# Mutating a nanobody against a DUF2945 domain-containing protein

The target is a DUF2945 domain-containing protein from Actinomadura bangladeshensis.

Target sequence: MEQFSVGDHVRWNSEAGYVEGVIIKKHTKDVEYKGHMRRCSKDDPQYEIQSDKTDHVAMHKGKALTKL

Starting nanobody, numbered sequentially rather than by an antibody scheme: QVQLQESGGGLVQPGGSLRLSCAASGSTSSNYIMGWYRQTPGNQRELVATITGGGKINYADSLKGRFTISRENAENTVYLQMNSLKPEDTAIYYCKYILLNEYGPPLSYWGQGTQVTVSS

The two are predicted to dock like this:
Amino acid sequence: MEQFSVGDHVRWNSEAGYVEGVIIKKHTKDVEYKGHMRRCSKDDPQYEIQSDKTDHVAMHKGKALTKL
Amino acid sequence: QVQLQESGGGLVQPGGSLRLSCAASGSTSSNYIMGWYRQTPGNQRELVATITGGGKINYADSLKGRFTISRENAENTVYLQMNSLKPEDTAIYYCKYILLNEYGPPLSYWGQGTQVTVSS
Repeated sequence: MEQFSVGDHVRWNSEAGYVEGVIIKKHTKDVEYKGHMRRCSKDDPQYEIQSDKTDHVAMHKGKALTKL
Repeated sequence: QVQLQESGGGLVQPGGSLRLSCAASGSTSSNYIMGWYRQTPGNQRELVATITGGGKINYADSLKGRFTISRENAENTVYLQMNSLKPEDTAIYYCKYILLNEYGPPLSYWGQGTQVTVSS
């Protein structure tokens, strides 16, 4: 399972095409995010990513991300 | 509140060099990501380079080898050394500071921008 660190520049696919951003937080425990429970573990973490182009912060598992 | 002061922009001929500076003051911490972004007219901002409080650096692939980000530890100041400048590097360059927070949302701050113009 590919893992990432805070500060990594990554890309993911959205409805509007590829989006790029910088990882700002790594979650290794379950967390409530925008009203929904997100399952996280050390082996399968989820990441908060600050978009390069906007103030948007997204949350994705590592499998959705490509390190740039 | 974090305040950012950018400097070092200007007019330069193709092949030239410039060094941008960004000084952060106010409610800063060692847990941050600072970086440079640029924007050309009619386009969205794009990442140029970032550096974390721990020293981790990233560059946009297209700029690798020509631009170098660095910092001065005691001054909360980051620099962008831009070499071999081309007309397509013409843009407004913005400093960004992301204050990271273990238990809350991050806080993002932008500088006012400094114009870099590469023209013969």

All structures and binding outcomes here are computed predictions, and none comes from an experiment.

## L to H at position 100, E to W at position 102

How does the nanobody fare with two aromatic rings added to CDR3?

The predicted effect is negative, and the variant has no reliable pose. In the parent, here the starting design, L100 packs against target I24 and E102 grazes target K25. The more polar histidine may suit I24 poorly, but either mutation could be responsible.

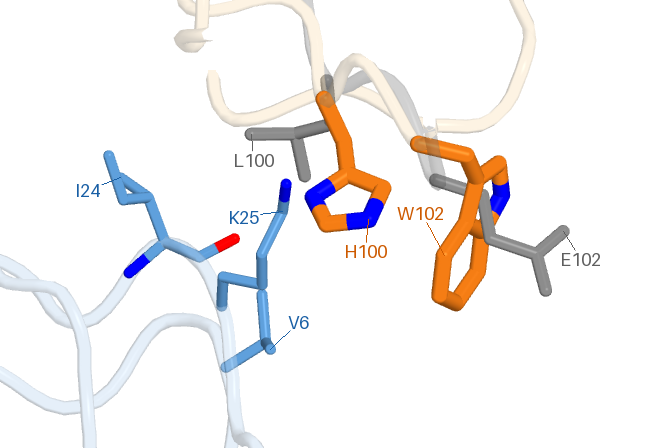
L to H at position 100 and E to W at position 102 near target V6, I24 and K25, with old side chains gray, new ones orange and target residues blue. Dashes in these pictures mark polar contacts in a single prediction; the text goes by what most predictions agree on, which may be fewer bonds.

## I to S at position 98, L to I at position 100

What follows when one CDR3 side chain turns polar and another branches differently?

The predicted effect is strongly negative. The parent's I98 and L100 both rest on target I24, whereas the variant cannot be placed with confidence. Serine removes much of a hydrophobic side chain, which plausibly leaves I24 poorly covered.

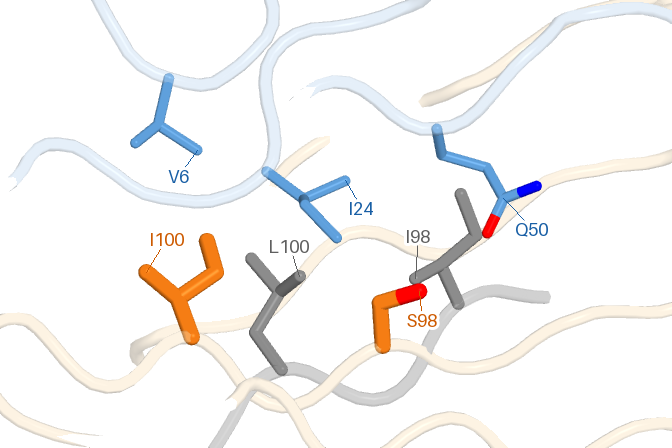
I to S at position 98 and L to I at position 100, with target V6, I24 and Q50.

## P to V at position 106, S to N at position 108

What do valine and an amide do late in CDR3?

Their predicted effect is positive, and this variant becomes the parent. V106 packs against target I24, as proline did. Where S108 only brushed target Q50, N108 packs against it and forms a hydrogen bond. Asparagine's longer reach is a likely explanation, though valine may contribute.

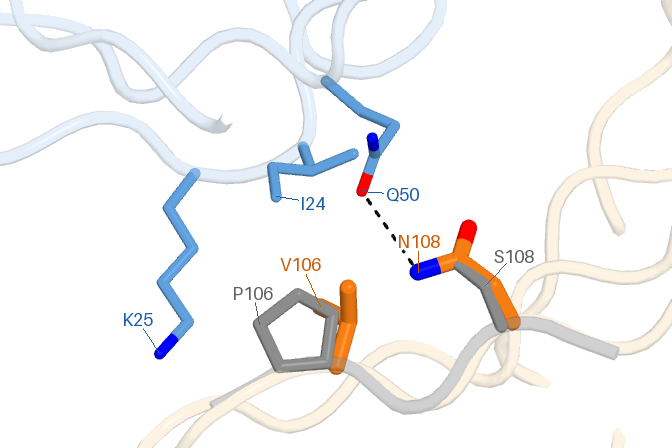
P to V at position 106 and S to N at position 108, with target I24, K25 and Q50.

## I to L at position 33, G to D at position 104

How does a CDR1 isomer swap combine with an acid in CDR3?

The pair has a large negative predicted effect, leaving no dependable pose. In the parent, I33 lies against target V22 and the G104 backbone hydrogen-bonds to target K25. Leucine might fit differently, or aspartate might disturb the loop; these contacts cannot settle which.

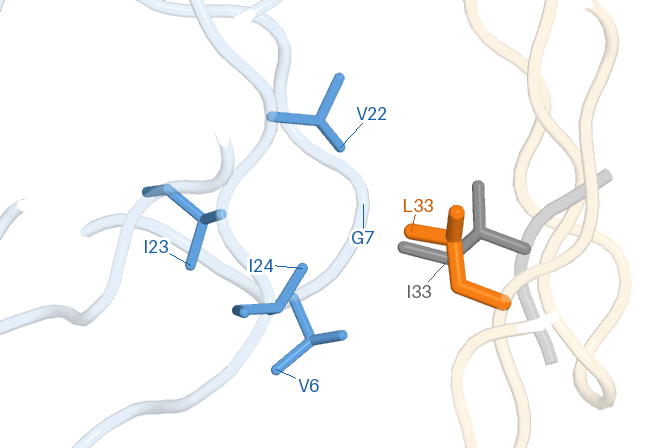
I to L at position 33, with target V6, G7, V22, I23 and I24.

## T to L at position 50, K to R at position 56

What happens when two CDR2 side chains grow?

The predicted effect is sharply negative, with no trustworthy placement. The parent's T50 skims target G7, while K56 forms a salt bridge with target D8 and lies near the like-charged target K67. Arginine retains the charge, so added bulk at either position is a possible cause.

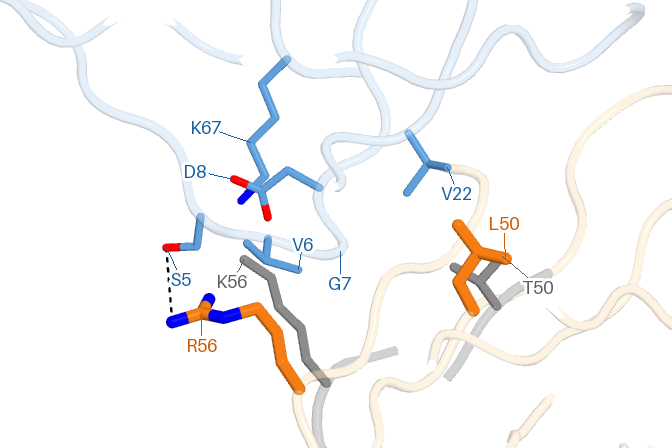
T to L at position 50 and K to R at position 56, with target V6, G7, D8, V22 and K67.

## N to P at position 58, N to E at position 101

What comes of replacing an asparagine in both CDR2 and CDR3?

A strongly negative effect is predicted, and the pose becomes uncertain. The parent's N58 hydrogen-bonds to the backbone of target G7, and its N101 backbone bonds to target K25. Proline cannot donate a hydrogen bond and restricts the chain, although the new acid may also matter.

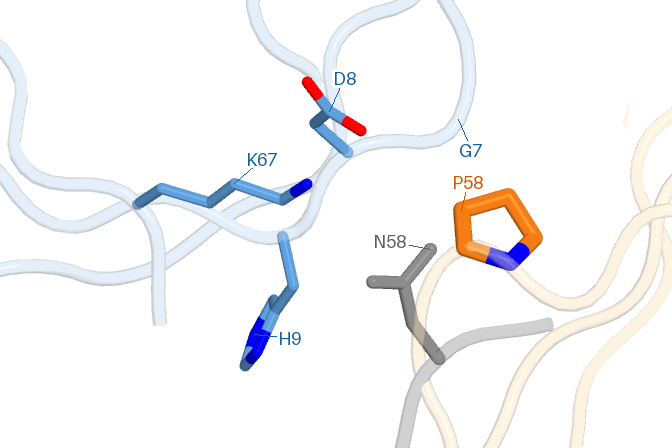
N to P at position 58, overlaid on the parent's pose, with target G7, D8, H9 and K67.

## T to D at position 50, N to S at position 108

How does the design respond to an acid in CDR2 and the original serine in CDR3?

The predicted effect is heavily negative, and no convincing pose emerges. The parent's T50 makes glancing contact with target G7, and N108 bonds to and packs against target Q50. Aspartate may be costly to bury, and serine offers Q50 less surface.

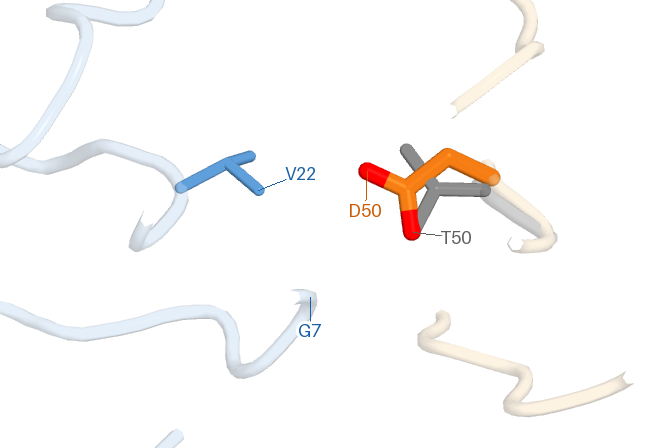
T to D at position 50, overlaid on the parent's pose, with target G7 and V22.

## G to L at position 104, P to I at position 105

What if CDR3's glycine and proline pair turns aliphatic?

The effect is predicted to be negative. L104 packs against target K25, but the backbone hydrogen bond that glycine made there disappears. I105 loses proline's faint touch on K25, while the nanobody's I33 gains packing on target V6. The new packing apparently fails to compensate for the lost bond or altered loop shape.

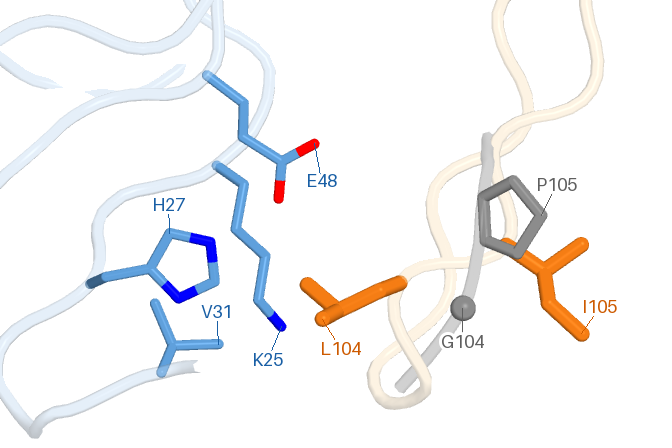
G to L at position 104 and P to I at position 105, with target K25, H27, V31 and E48.

## I to K at position 98, N to R at position 108

How do two basic side chains fare in CDR3?

Their predicted effect is strongly negative, with no reliable pose. They replace I98, which packs against target I24, and N108, the partner of target Q50. A charge beside hydrophobic I24 is probably unfavorable, though arginine may share the blame.

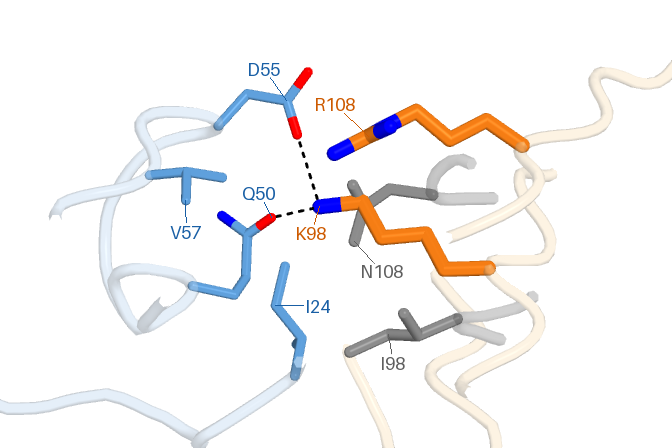
I to K at position 98 and N to R at position 108, with target I24, Q50, D55 and V57.

## N to K at position 101, N to A at position 108

What results when CDR3 trades its asparagines for lysine and alanine?

The predicted effect is negative by a wide margin, and the variant's placement is uncertain. The parent's N101 bonds to target K25 through its backbone, which lysine could also do. Alanine cannot reproduce the side-chain bond from N108 to target Q50, making it the likelier culprit.

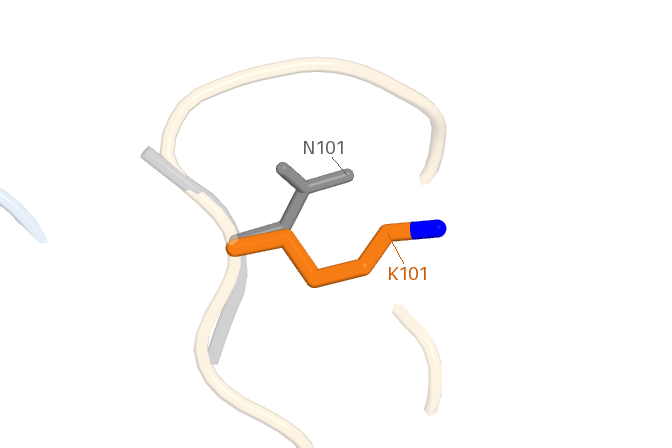
N to K at position 101, overlaid on the parent's pose, with no target residue close enough to draw.

## N to K at position 101, V to S at position 106

What does the same lysine do alongside a serine in CDR3?

The predicted effect is positive, making this variant the new parent. K101 keeps the backbone bond to target K25, while S106 only grazes target I24, where valine packed. These contacts do not explain the gain. Lysine is evidently tolerated, which adds to the suspicion of alanine in the previous variant.

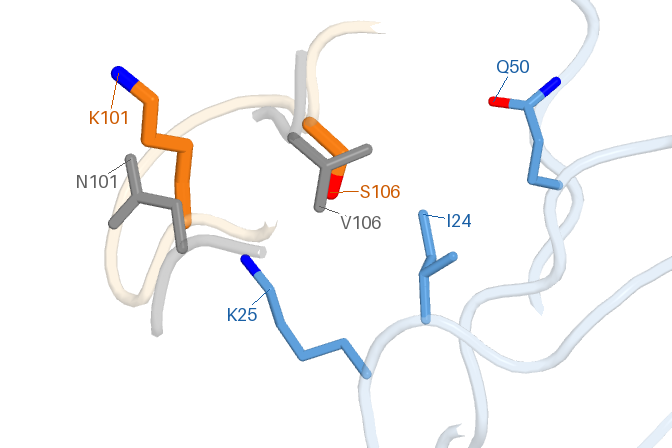
N to K at position 101 and V to S at position 106, with target I24, K25 and Q50.

## N to Y at position 58, G to I at position 104

What is the effect of a ring in CDR2 and a branched side chain in CDR3?

It is predicted to be strongly positive, and both mutations carry forward. In this parent, N58 merely brushes target G7, D8 and H9; Y58 instead packs against target H9 and L68, a ring and a hydrophobic side chain well suited to an aromatic partner. I104 preserves the backbone bond to target K25. The nanobody's K56 also gains a hydrogen bond to the backbone of target V6 and packing on G7.

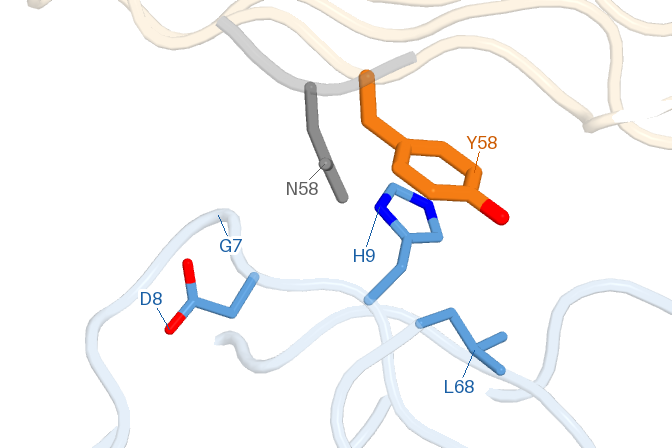
N to Y at position 58, with target G7, D8, H9 and L68.

## L to V at position 100, K to E at position 101

What do a shorter side chain and a charge reversal do in CDR3?

Together they have a large negative predicted effect. V100 hardly reaches target I24, where leucine packed, and the nanobody's K56 loses its bond to target V6. E101 keeps the backbone bond to target K25. Thinner coverage of I24 is a plausible cause, but both variants containing E101 fare badly.

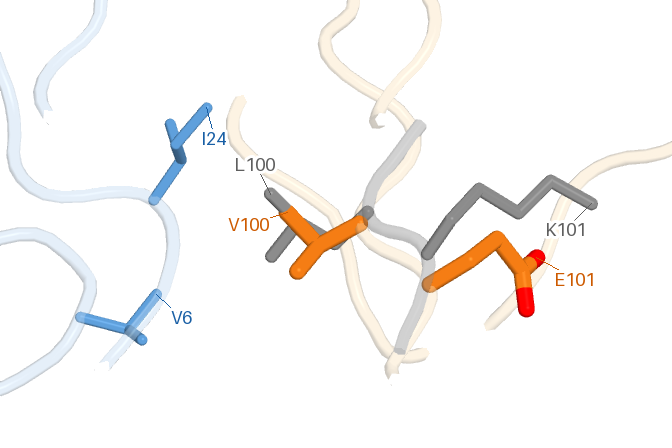
L to V at position 100 and K to E at position 101, with target V6 and I24.

## Y to H at position 58, S to T at position 106

How does a smaller CDR2 ring combine with an extra methyl group in CDR3?

The predicted effect is negative. H58 still packs against target H9 and L68, and T106 packs on target I24, which serine only grazed, but the nanobody's I98 loses its packing on target Q50. Histidine may cover its patch less well, or threonine may displace I98.

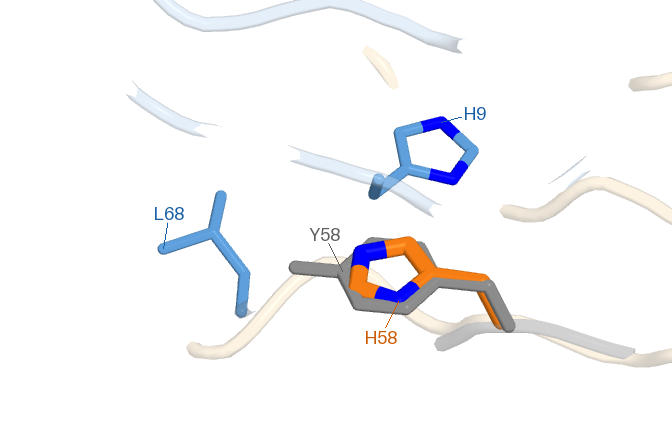
Y to H at position 58, with target H9 and L68.

## Y to F at position 58, N to I at position 108

What happens when CDR2 gives up a hydroxyl and CDR3 an amide?

The predicted effect is neutral, so the parent stays. F58 packs against target H9 and L68 like tyrosine, suggesting that the ring matters more than its hydroxyl. I108 gives up the hydrogen bond to target Q50 and scarcely touches it, while the nanobody's framework Y37 gains a bond to target D52, perhaps offsetting the loss.

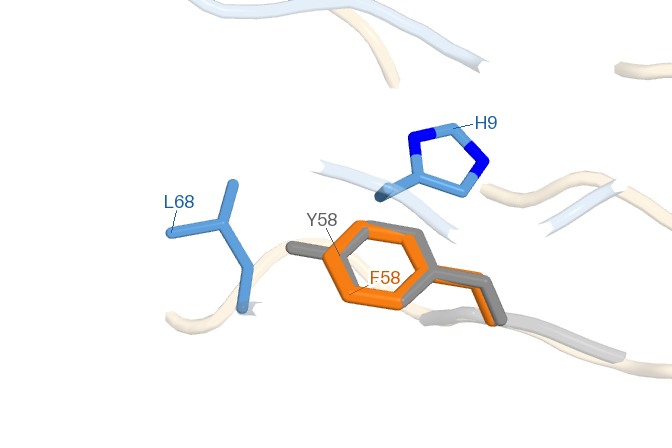
Y to F at position 58, with target H9 and L68.

## Y to N at position 58, N to S at position 108

What if these CDR2 and CDR3 positions revert to their starting residues?

The predicted effect is strongly negative. N58 only skims target G7, D8 and H9, abandoning tyrosine's packing on H9 and L68, and the nanobody's K56 loses its contacts with target V6 and G7. Because S108 still bonds to target Q50, the missing ring is the likelier cause.

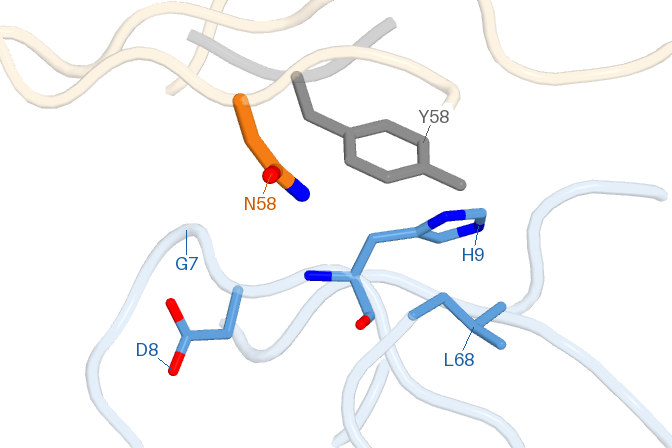
Y to N at position 58, with target G7, D8, H9 and L68.

## T to R at position 50, L to Y at position 100

How do arginine in CDR2 and tyrosine in CDR3 fare?

A large negative effect is predicted. Where T50 packed on target H9, R50 hydrogen-bonds to it, packs on target V22 and forms a salt bridge with target D52. The nanobody's Y37 also bonds to D52. However, Y100 packs on target V6 instead of I24, and the nanobody's I98 and L47 lose their packing on target I24 and H9, respectively. The new polar contacts seem not to repay the lost packing.

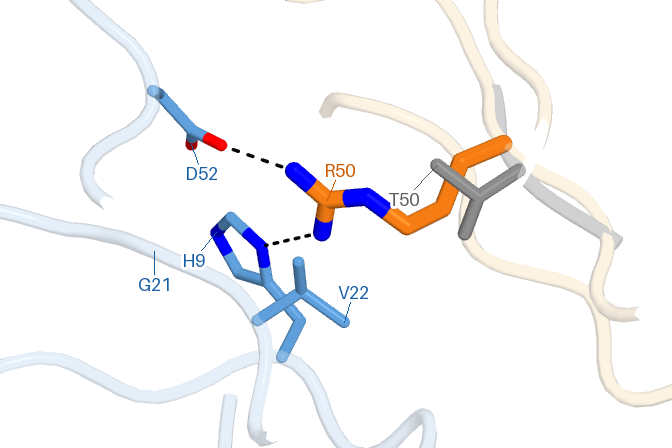
T to R at position 50, with target H9, G21, V22 and D52.

## What this target wants from a binder

The best design carries Y58, K101, I104, S106 and N108. It has a confidently modelled interface and is predicted to bind far better than the starting nanobody.

Its sequence is: QVQLQESGGGLVQPGGSLRLSCAASGSTSSNYIMGWYRQTPGNQRELVATITGGGKIYYADSLKGRFTISRENAENTVYLQMNSLKPEDTAIYYCKYILLKEYIPSLNYWGQGTQVTVSS

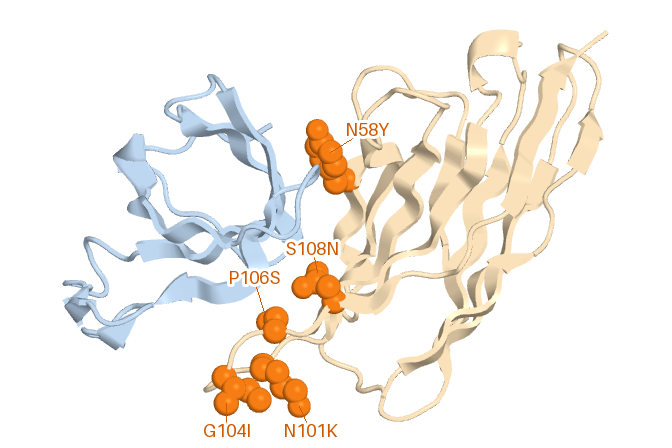
The whole final complex, with the target pale blue, the nanobody pale orange and side chains that differ from the start as orange spheres.

Because mutations come in pairs, preferences at single positions are inferences. The predictions favor aliphatic cover for target I24, supplied by the nanobody's I98 and L100, and a large aromatic ring at position 58, tyrosine or phenylalanine, against target H9 and L68. They also favor keeping the compact T50 beside target H9, and K56 for its salt bridge with target D8 and its bond to the V6 backbone.

CDR3 holds target K25 through backbone bonds from positions 101, 102 and 104, so loop shape probably matters there. N108 suits target Q50, though that bond is not indispensable, and position 106 need not pack tightly. The nanobody's I33 covers target V22, while framework Y37 and L47 rest on target D52 and Q44 on target K53.

The predictions disfavor variants with polar or charged residues at position 98, replacements for L100, bulk or charge at position 50, acids at positions 101 or 104, and loss of the ring at position 58.